Mutating a minibinder against the glutamate mutase sigma subunit

The starting design is a 71-residue minibinder that lays two helices against a mostly helical surface of the bacterial glutamate mutase sigma subunit.

Target sequence: MSTKQKVLVTGVIGSDTHIVGNRILSMALEAAGYKVIALGALTPAGDFVKAAVETAADAIMVSSLYGQGELDCRGFRELCIEAGLDDILLYLGGNLVVGKHAWPEVEQRFLDMGFDRAAPPGTRIETVIEWLARDFAARDQRQHPVKA

Starting design: NMSLEEKLKEIFEDFVEDLKEAYEFYIEVKEFLKKKEKDPKEKLKKLLEIYFEEVKEIKEEYIEKVEEALQ

The predicted pose of the binder on its target:
Amino acid sequence: MSTKQKVLVTGVIGSDTHIVGNRILSMALEAAGYKVIALGALTPAGDFVKAAVETAADAIMVSSLYGQGELDCRGFRELCIEAGLDDILLYLGGNLVVGKHAWPEVEQRFLDMGFDRAAPPGTRIETVIEWLARDFAARDQRQHPVKA
Amino acid sequence: NMSLEEKLKEIFEDFVEDLKEAYEFYIEVKEFLKKKEKDPKEKLKKLLEIYFEEVKEIKEEYIEKVEEALQ
């Protein structure tokens, strides 16, 4: 049932044209066994969702690099639901801490917006890949309650 | 009221920081590939090529911002 290669849509939300981490991240995710659809920089939330629909993506992985993540990402889960992507995994990473806020407070705000994971600065790629494996397994169990 | 000199300094500092971030992430993914791949040689070569492409783009962005500031 879950032998199909998972598809990830990646990109940088907001106003920054800097894409260095996105292209290199794609290589790591491909090495972990995923198909990656990289959208690049200056990607509004709607474009992520459109790409996810068009590619039948299993997860959307958003990078926010210039500290406007809360504003840029507000309403993202609702867009996914409106597009019929109720169960899509939605991850956020990048420069999420603005000012002197504690990470648990920042993390909770993004989780309350509907993200499944929010990665603090310095999160290792191995941790992200472990999250993907765990979250996909949990989703697959919910959708296909027979043995994987 | 930022002077031209102050603008150019800020643009250069951003460029240096971008290069540092690119290098640090490149190193992280390089080490990840070495751990995950039995024979990582071709993927490490590709990663290095992508890293240099990213460095080139960072340089081009810097030059563009300098040109804009000089107008």

On the binder's first helix, Phe25, Val29 and Phe32 cover a hydrophobic patch that includes target Ile24, Leu25, Ala28, Ile125 and Ile129. On its second helix, Leu47 rests against target Ile24 and Met27, while binder Glu53, Glu54 and Glu57 gather around target Arg23.

Every structure and every verdict on binding here comes from computation, not measurement. Each design is compared with its parent, the best design up to that point, and mutations carry forward only when they improve on it.

1. Problem: Binder Leu47, on the second helix, lies against target Ile24 and Met27. What does L47F do to predicted binding? Solution: It becomes far weaker, and the starting design remains the parent. No reliable bound arrangement emerges, so there are no new contacts to inspect. Both residues are hydrophobic, which suggests that the trouble is the size or shape of the ring.

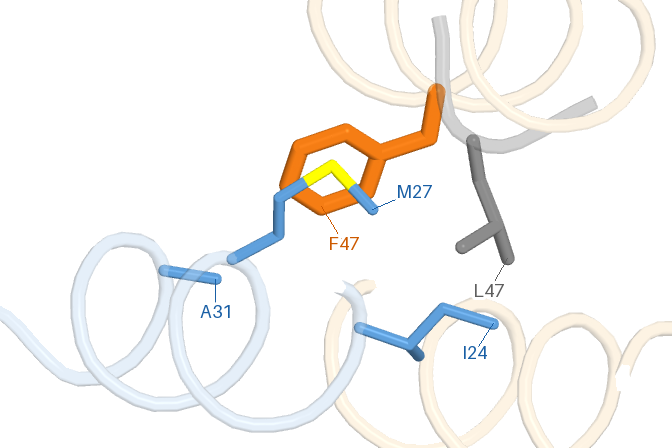
Close-up of L47F, with the old side chain in gray, the new one in orange, and target Ile24, Met27 and Ala31 in blue. Only one of the repeated predictions is pictured each time, with dashes for its possible hydrogen bonds; a bond that most other predictions lack is treated as absent in the text.

2. Problem: Binder Leu33, on the first helix, grazes target Met27 and Ala31, while binder Lys46, on the second, leans on that same methionine. How does L33R+K46W fare? Solution: It comes out far behind in the prediction and is dropped. The binder cannot be placed with confidence. Added charge or bulk near target Met27 may be responsible, but the two effects cannot be separated here.

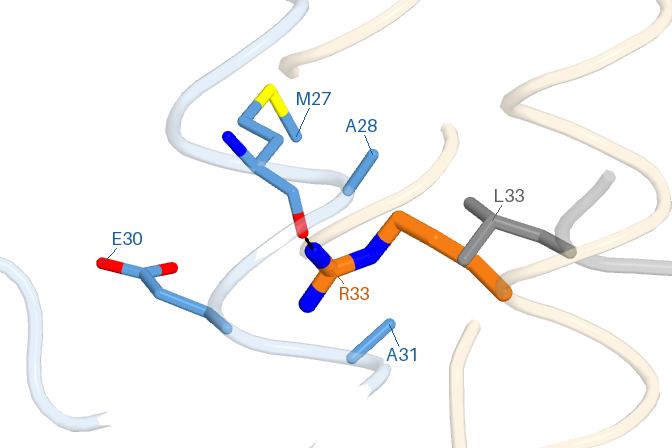
L33R is shown with target Met27, Ala28, Glu30 and Ala31.

3. Problem: Binder Glu21 and Lys36, both on the first helix, make no lasting contact with the target. What follows from E21N+K36V? Solution: Predicted binding is stronger, and this design becomes the parent. Binder Asn21 just brushes target Val20, and binder Val36 just reaches target Ala31. Such faint contacts explain little. Removing charges beside a hydrophobic surface may help, though neither mutation can be credited alone.

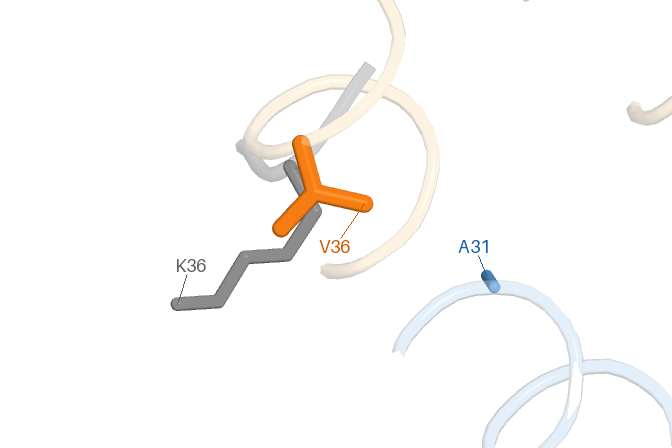
K36V is shown with target Ala31.

4. Problem: Binder Glu28, on the first helix, touches target Arg124 and Ile125 and forms a hydrogen bond to the latter's backbone. How does E28V compare with the parent? Solution: It falls behind in the prediction, so the glutamate stays. Valine still meets target Ile125 but loses the arginine contact and the hydrogen bond. A likely reason is that a hydrocarbon side chain offers the target's backbone no polar partner.

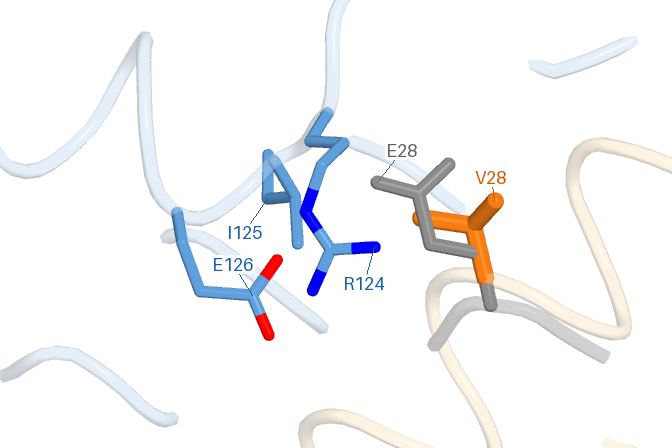
E28V appears alongside target Arg124, Ile125 and Glu126.

5. Problem: On the first helix, binder Asp18 hydrogen-bonds to target His18 and touches target Val20, while binder Phe25 covers target Gly21, Ile24 and Leu25. What is the effect of D18H+F25M? Solution: Predicted binding is about the same, and neither mutation is kept. The binder's new histidine hydrogen-bonds to target Asn95 instead, the methionine covers the same residues as the ring did, and binder Val36 settles against target Ala31. Flexible, nonpolar methionine may be a fair substitute, although the mutations could also offset each other.

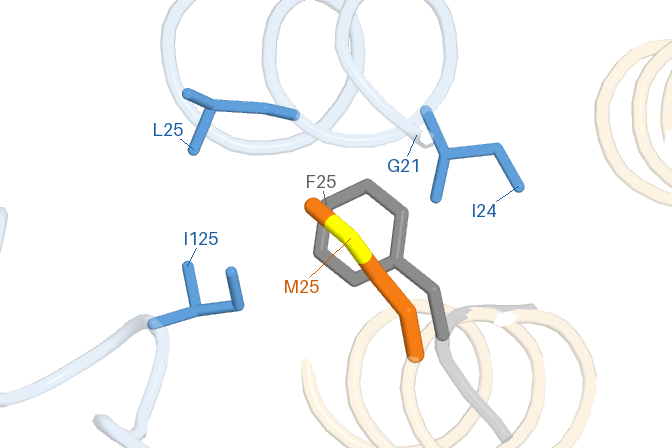
F25M is drawn with target Gly21, Ile24, Leu25 and Ile125.

6. Problem: Binder Leu33 only skims target Met27 and Ala31 from the first helix. What happens with L33W? Solution: The design trails the parent by a wide margin in the prediction and is set aside. It yields no trustworthy complex. The leucine may occupy a space too tight for tryptophan, or support the binder's own fold. Either would also fit the result of design 2, which has arginine here.

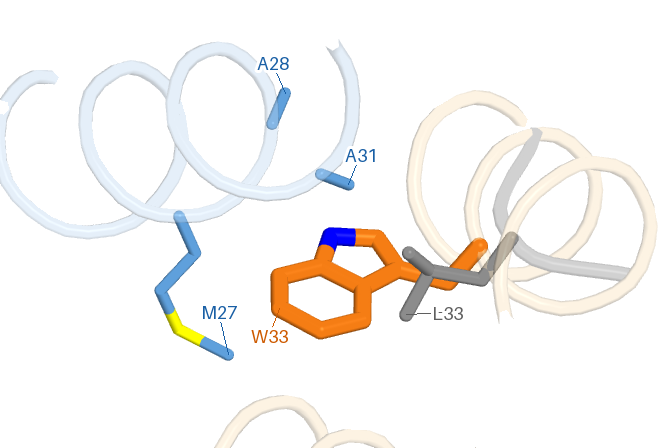
L33W is shown with target Met27, Ala28 and Ala31.

7. Problem: Binder Glu61, on the second helix, hydrogen-bonds to target Thr17 and His18 and rests against the histidine. Where does E61T land? Solution: It is roughly level with the parent in the prediction and is not adopted. The shorter threonine has no persistent target contact. The lost hydrogen bonds apparently contribute little, perhaps because water serves this target loop equally well.

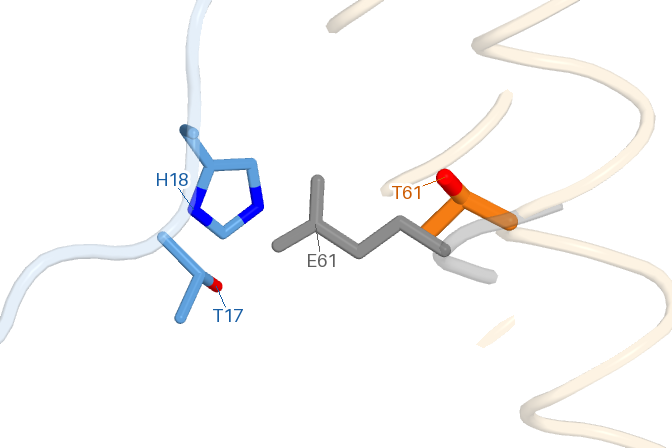
E61T appears with target Thr17 and His18.

8. Problem: Binder Lys43, on the second helix, makes glancing contact with target Met27. How does K43F turn out? Solution: Predicted binding is much weaker, so the lysine remains. The binder's placement is too uncertain for contacts to explain the loss. Aromatic rings often pair well with methionine, but a rigid ring here might crowd a spot that flexible lysine can bend away from.

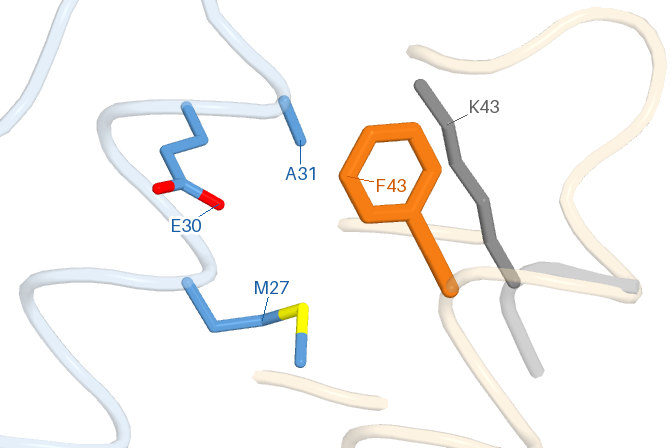
K43F is drawn with target Met27, Glu30 and Ala31.

9. Problem: In the parent carrying E21N+K36V, binder Leu47 still sits against target Ile24 and Met27. What does L47F do in this setting? Solution: Once again it comes out far behind in the prediction, and leucine is retained. No dependable binding geometry is found. The same result in two backgrounds supports the inference that this site fits leucine closely and has no room for a ring.

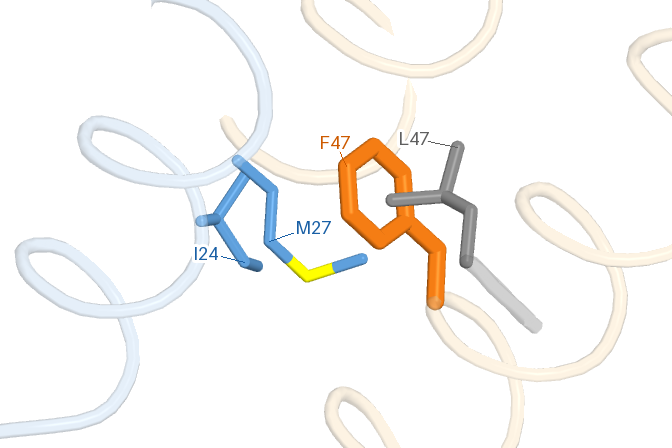
L47F is shown with target Ile24 and Met27.

10. Problem: Binder Phe25 lies across target Gly21, Ile24 and Leu25. What comes of F25W? Solution: Predicted binding is weaker, and the parent stands. Tryptophan keeps those contacts, reaches target Ile125 and hydrogen-bonds to the backbone of target Gly21, so the contacts alone do not explain the decline. Since methionine is tolerated in design 5, the larger double ring may simply strain the fit.

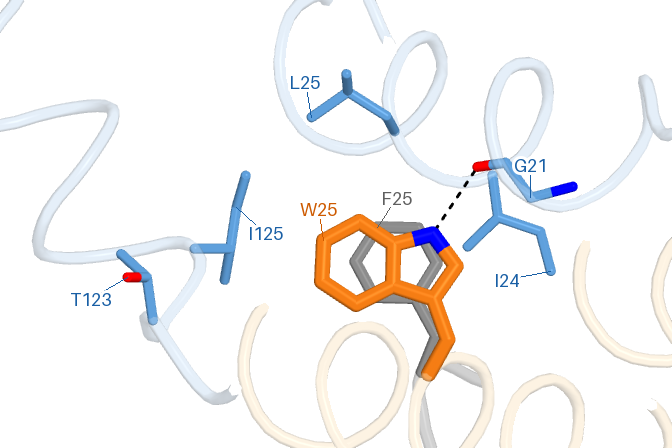
F25W appears with target Gly21, Ile24, Leu25, Thr123 and Ile125.

11. Problem: Binder Glu53, on the second helix, forms a salt bridge with target Arg23. How does E53K affect the prediction? Solution: It makes little difference, and the mutation is not carried forward. Lysine only grazes target Val20 and Arg23. The salt bridge seems dispensable, and the long side chain can probably keep its positive charge away from the arginine.

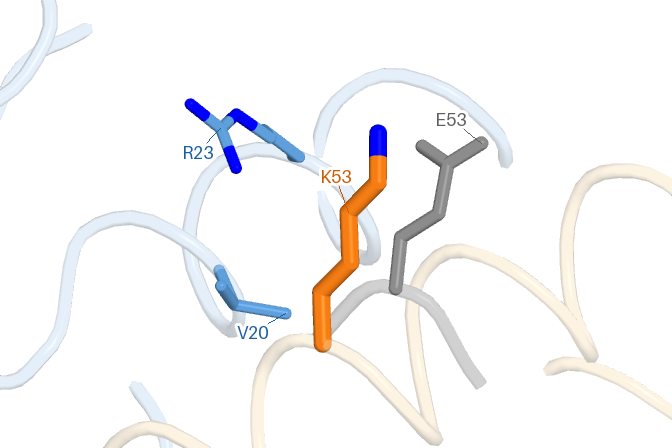
E53K is shown with target Val20 and Arg23.

12. Problem: Binder Glu54, on the second helix, hydrogen-bonds to the backbone of target Gly21 and Arg23 and forms a salt bridge with that arginine. How does E54L fare? Solution: It comes out ahead in the prediction and becomes the parent. Leucine nestles against target Val20 and Gly21. Binder Val36 gains contact with target Ala31, and binder Ile50 with target Ile24, while binder Glu57 trades its salt bridge with target Arg23 for contact with target His18. A nonpolar side chain probably suits the surface around target Val20, where burying a charge may cost more than its polar bonds repay.

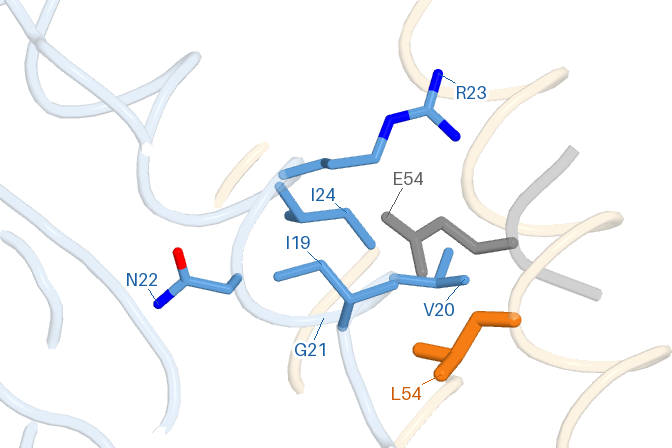
E54L is drawn with target Ile19, Val20, Gly21, Asn22, Arg23 and Ile24.

13. Problem: Binder Glu28 still touches target Arg124 and Ile125, with a hydrogen bond to the isoleucine's backbone. What is the effect of E28S? Solution: Predicted binding strengthens, making this design the parent. Serine keeps the hydrogen bond and the arginine contact, both of which valine loses. Binder Asn21 now meets target Pro121 and Gly122, and binder Phe25 reaches target Ile125. Meanwhile, target Glu126 loses its contact with binder Phe32 and its salt bridge with binder Lys35. A shorter hydrogen-bonding side chain plausibly lets the first helix settle closer to the target's loop.

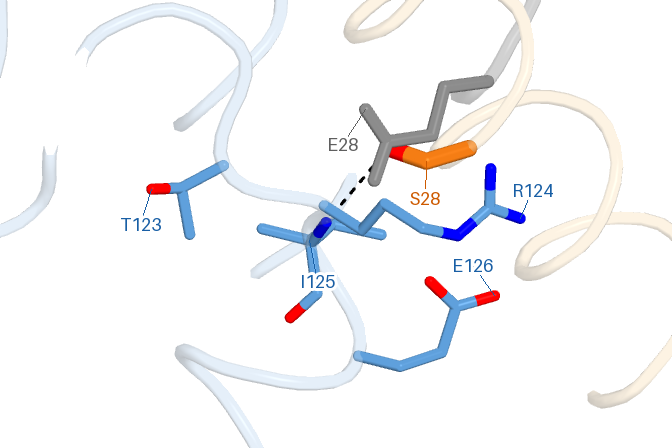
E28S appears with target Thr123, Arg124, Ile125 and Glu126.

14. Problem: Binder Lys65, late in the second helix, has no sustained contact with the target. What does K65R do? Solution: The prediction hardly moves, and the parent is unchanged. Arginine also stays clear of the target, which probably explains the result. Elsewhere, binder Glu31 loses a salt bridge with target Arg124 at no evident cost.

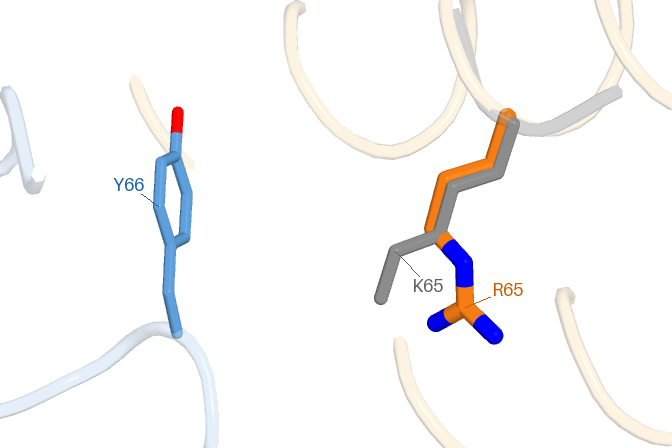
K65R is shown with target Tyr66.

15. Problem: Binder Ile50, on the second helix, rests against target Arg23 and Ile24. Where does I50D land? Solution: It roughly ties with the parent in predicted binding, so isoleucine stays. Aspartate forms a salt bridge with target Arg23 and still touches target Ile24, while binder Phe32 loses contact with target Ala28. The new charge pair may compensate for reduced hydrophobic packing.

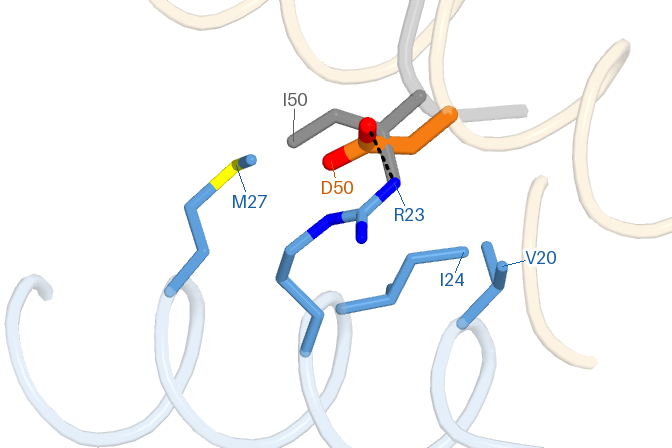
I50D is drawn with target Val20, Arg23, Ile24 and Met27.

16. Problem: Binder Lys65 has no regular partner on the target. How does K65M compare with the parent? Solution: Predicted binding is essentially unchanged, and the mutation is left out. Methionine finds no partner either. With lysine, arginine and methionine performing alike, this position appears to lie outside the working interface.

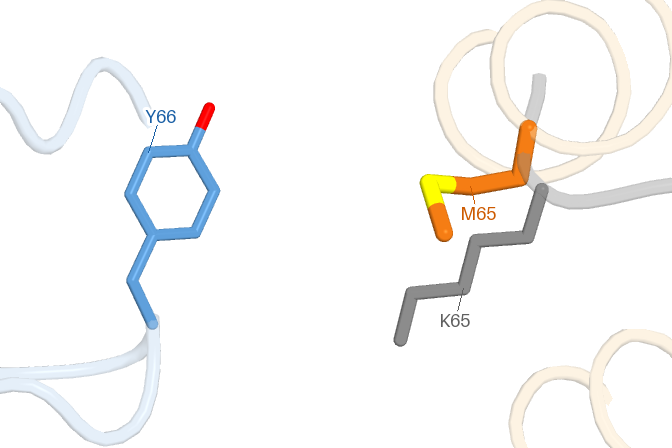
K65M is shown with target Tyr66.

The best overall is design 13, which carries E21N+E28S+K36V+E54L. It comes out far ahead of the starting design in the prediction, and its interface is modelled with confidence.

Final design: NMSLEEKLKEIFEDFVEDLKNAYEFYISVKEFLKKVEKDPKEKLKKLLEIYFELVKEIKEEYIEKVEEALQ

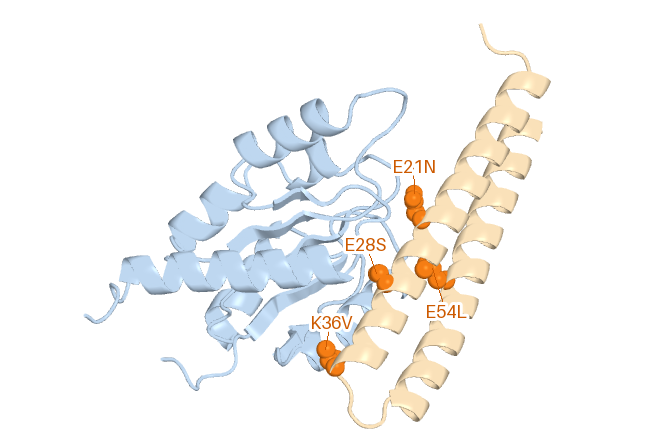
The whole final complex shows the target in pale blue and the binder in pale orange, with side chains that differ from the start as orange spheres.

For this target, the predictions favor a closely fitted hydrophobic face spanning both binder helices. On the first, Phe25, Val29 and Phe32 cover the patch around target Ile24, Leu25, Ala28, Ile125 and Ile129. On the second, leucine is favored at binder position 47, against target Ile24 and Met27, and at position 54, against target Val20. Binder position 28 does best with a small polar side chain that can hydrogen-bond to the backbone of target Ile125. Uncharged Asn21 and Val36 on the binder are favored as a pair, with their separate contributions unknown.

Several other positions look flexible. Binder Glu53 can give up its salt bridge and Glu61 its hydrogen bonds with little predicted effect, position 50 accepts isoleucine or aspartate beside target Arg23, and position 65 is indifferent to the residues tried.

The predictions disfavor valine at binder position 28, tryptophan at 25 and, most strongly, added bulk around target Met27: phenylalanine at binder position 43 or 47, tryptophan at 33, and the combination L33R+K46W.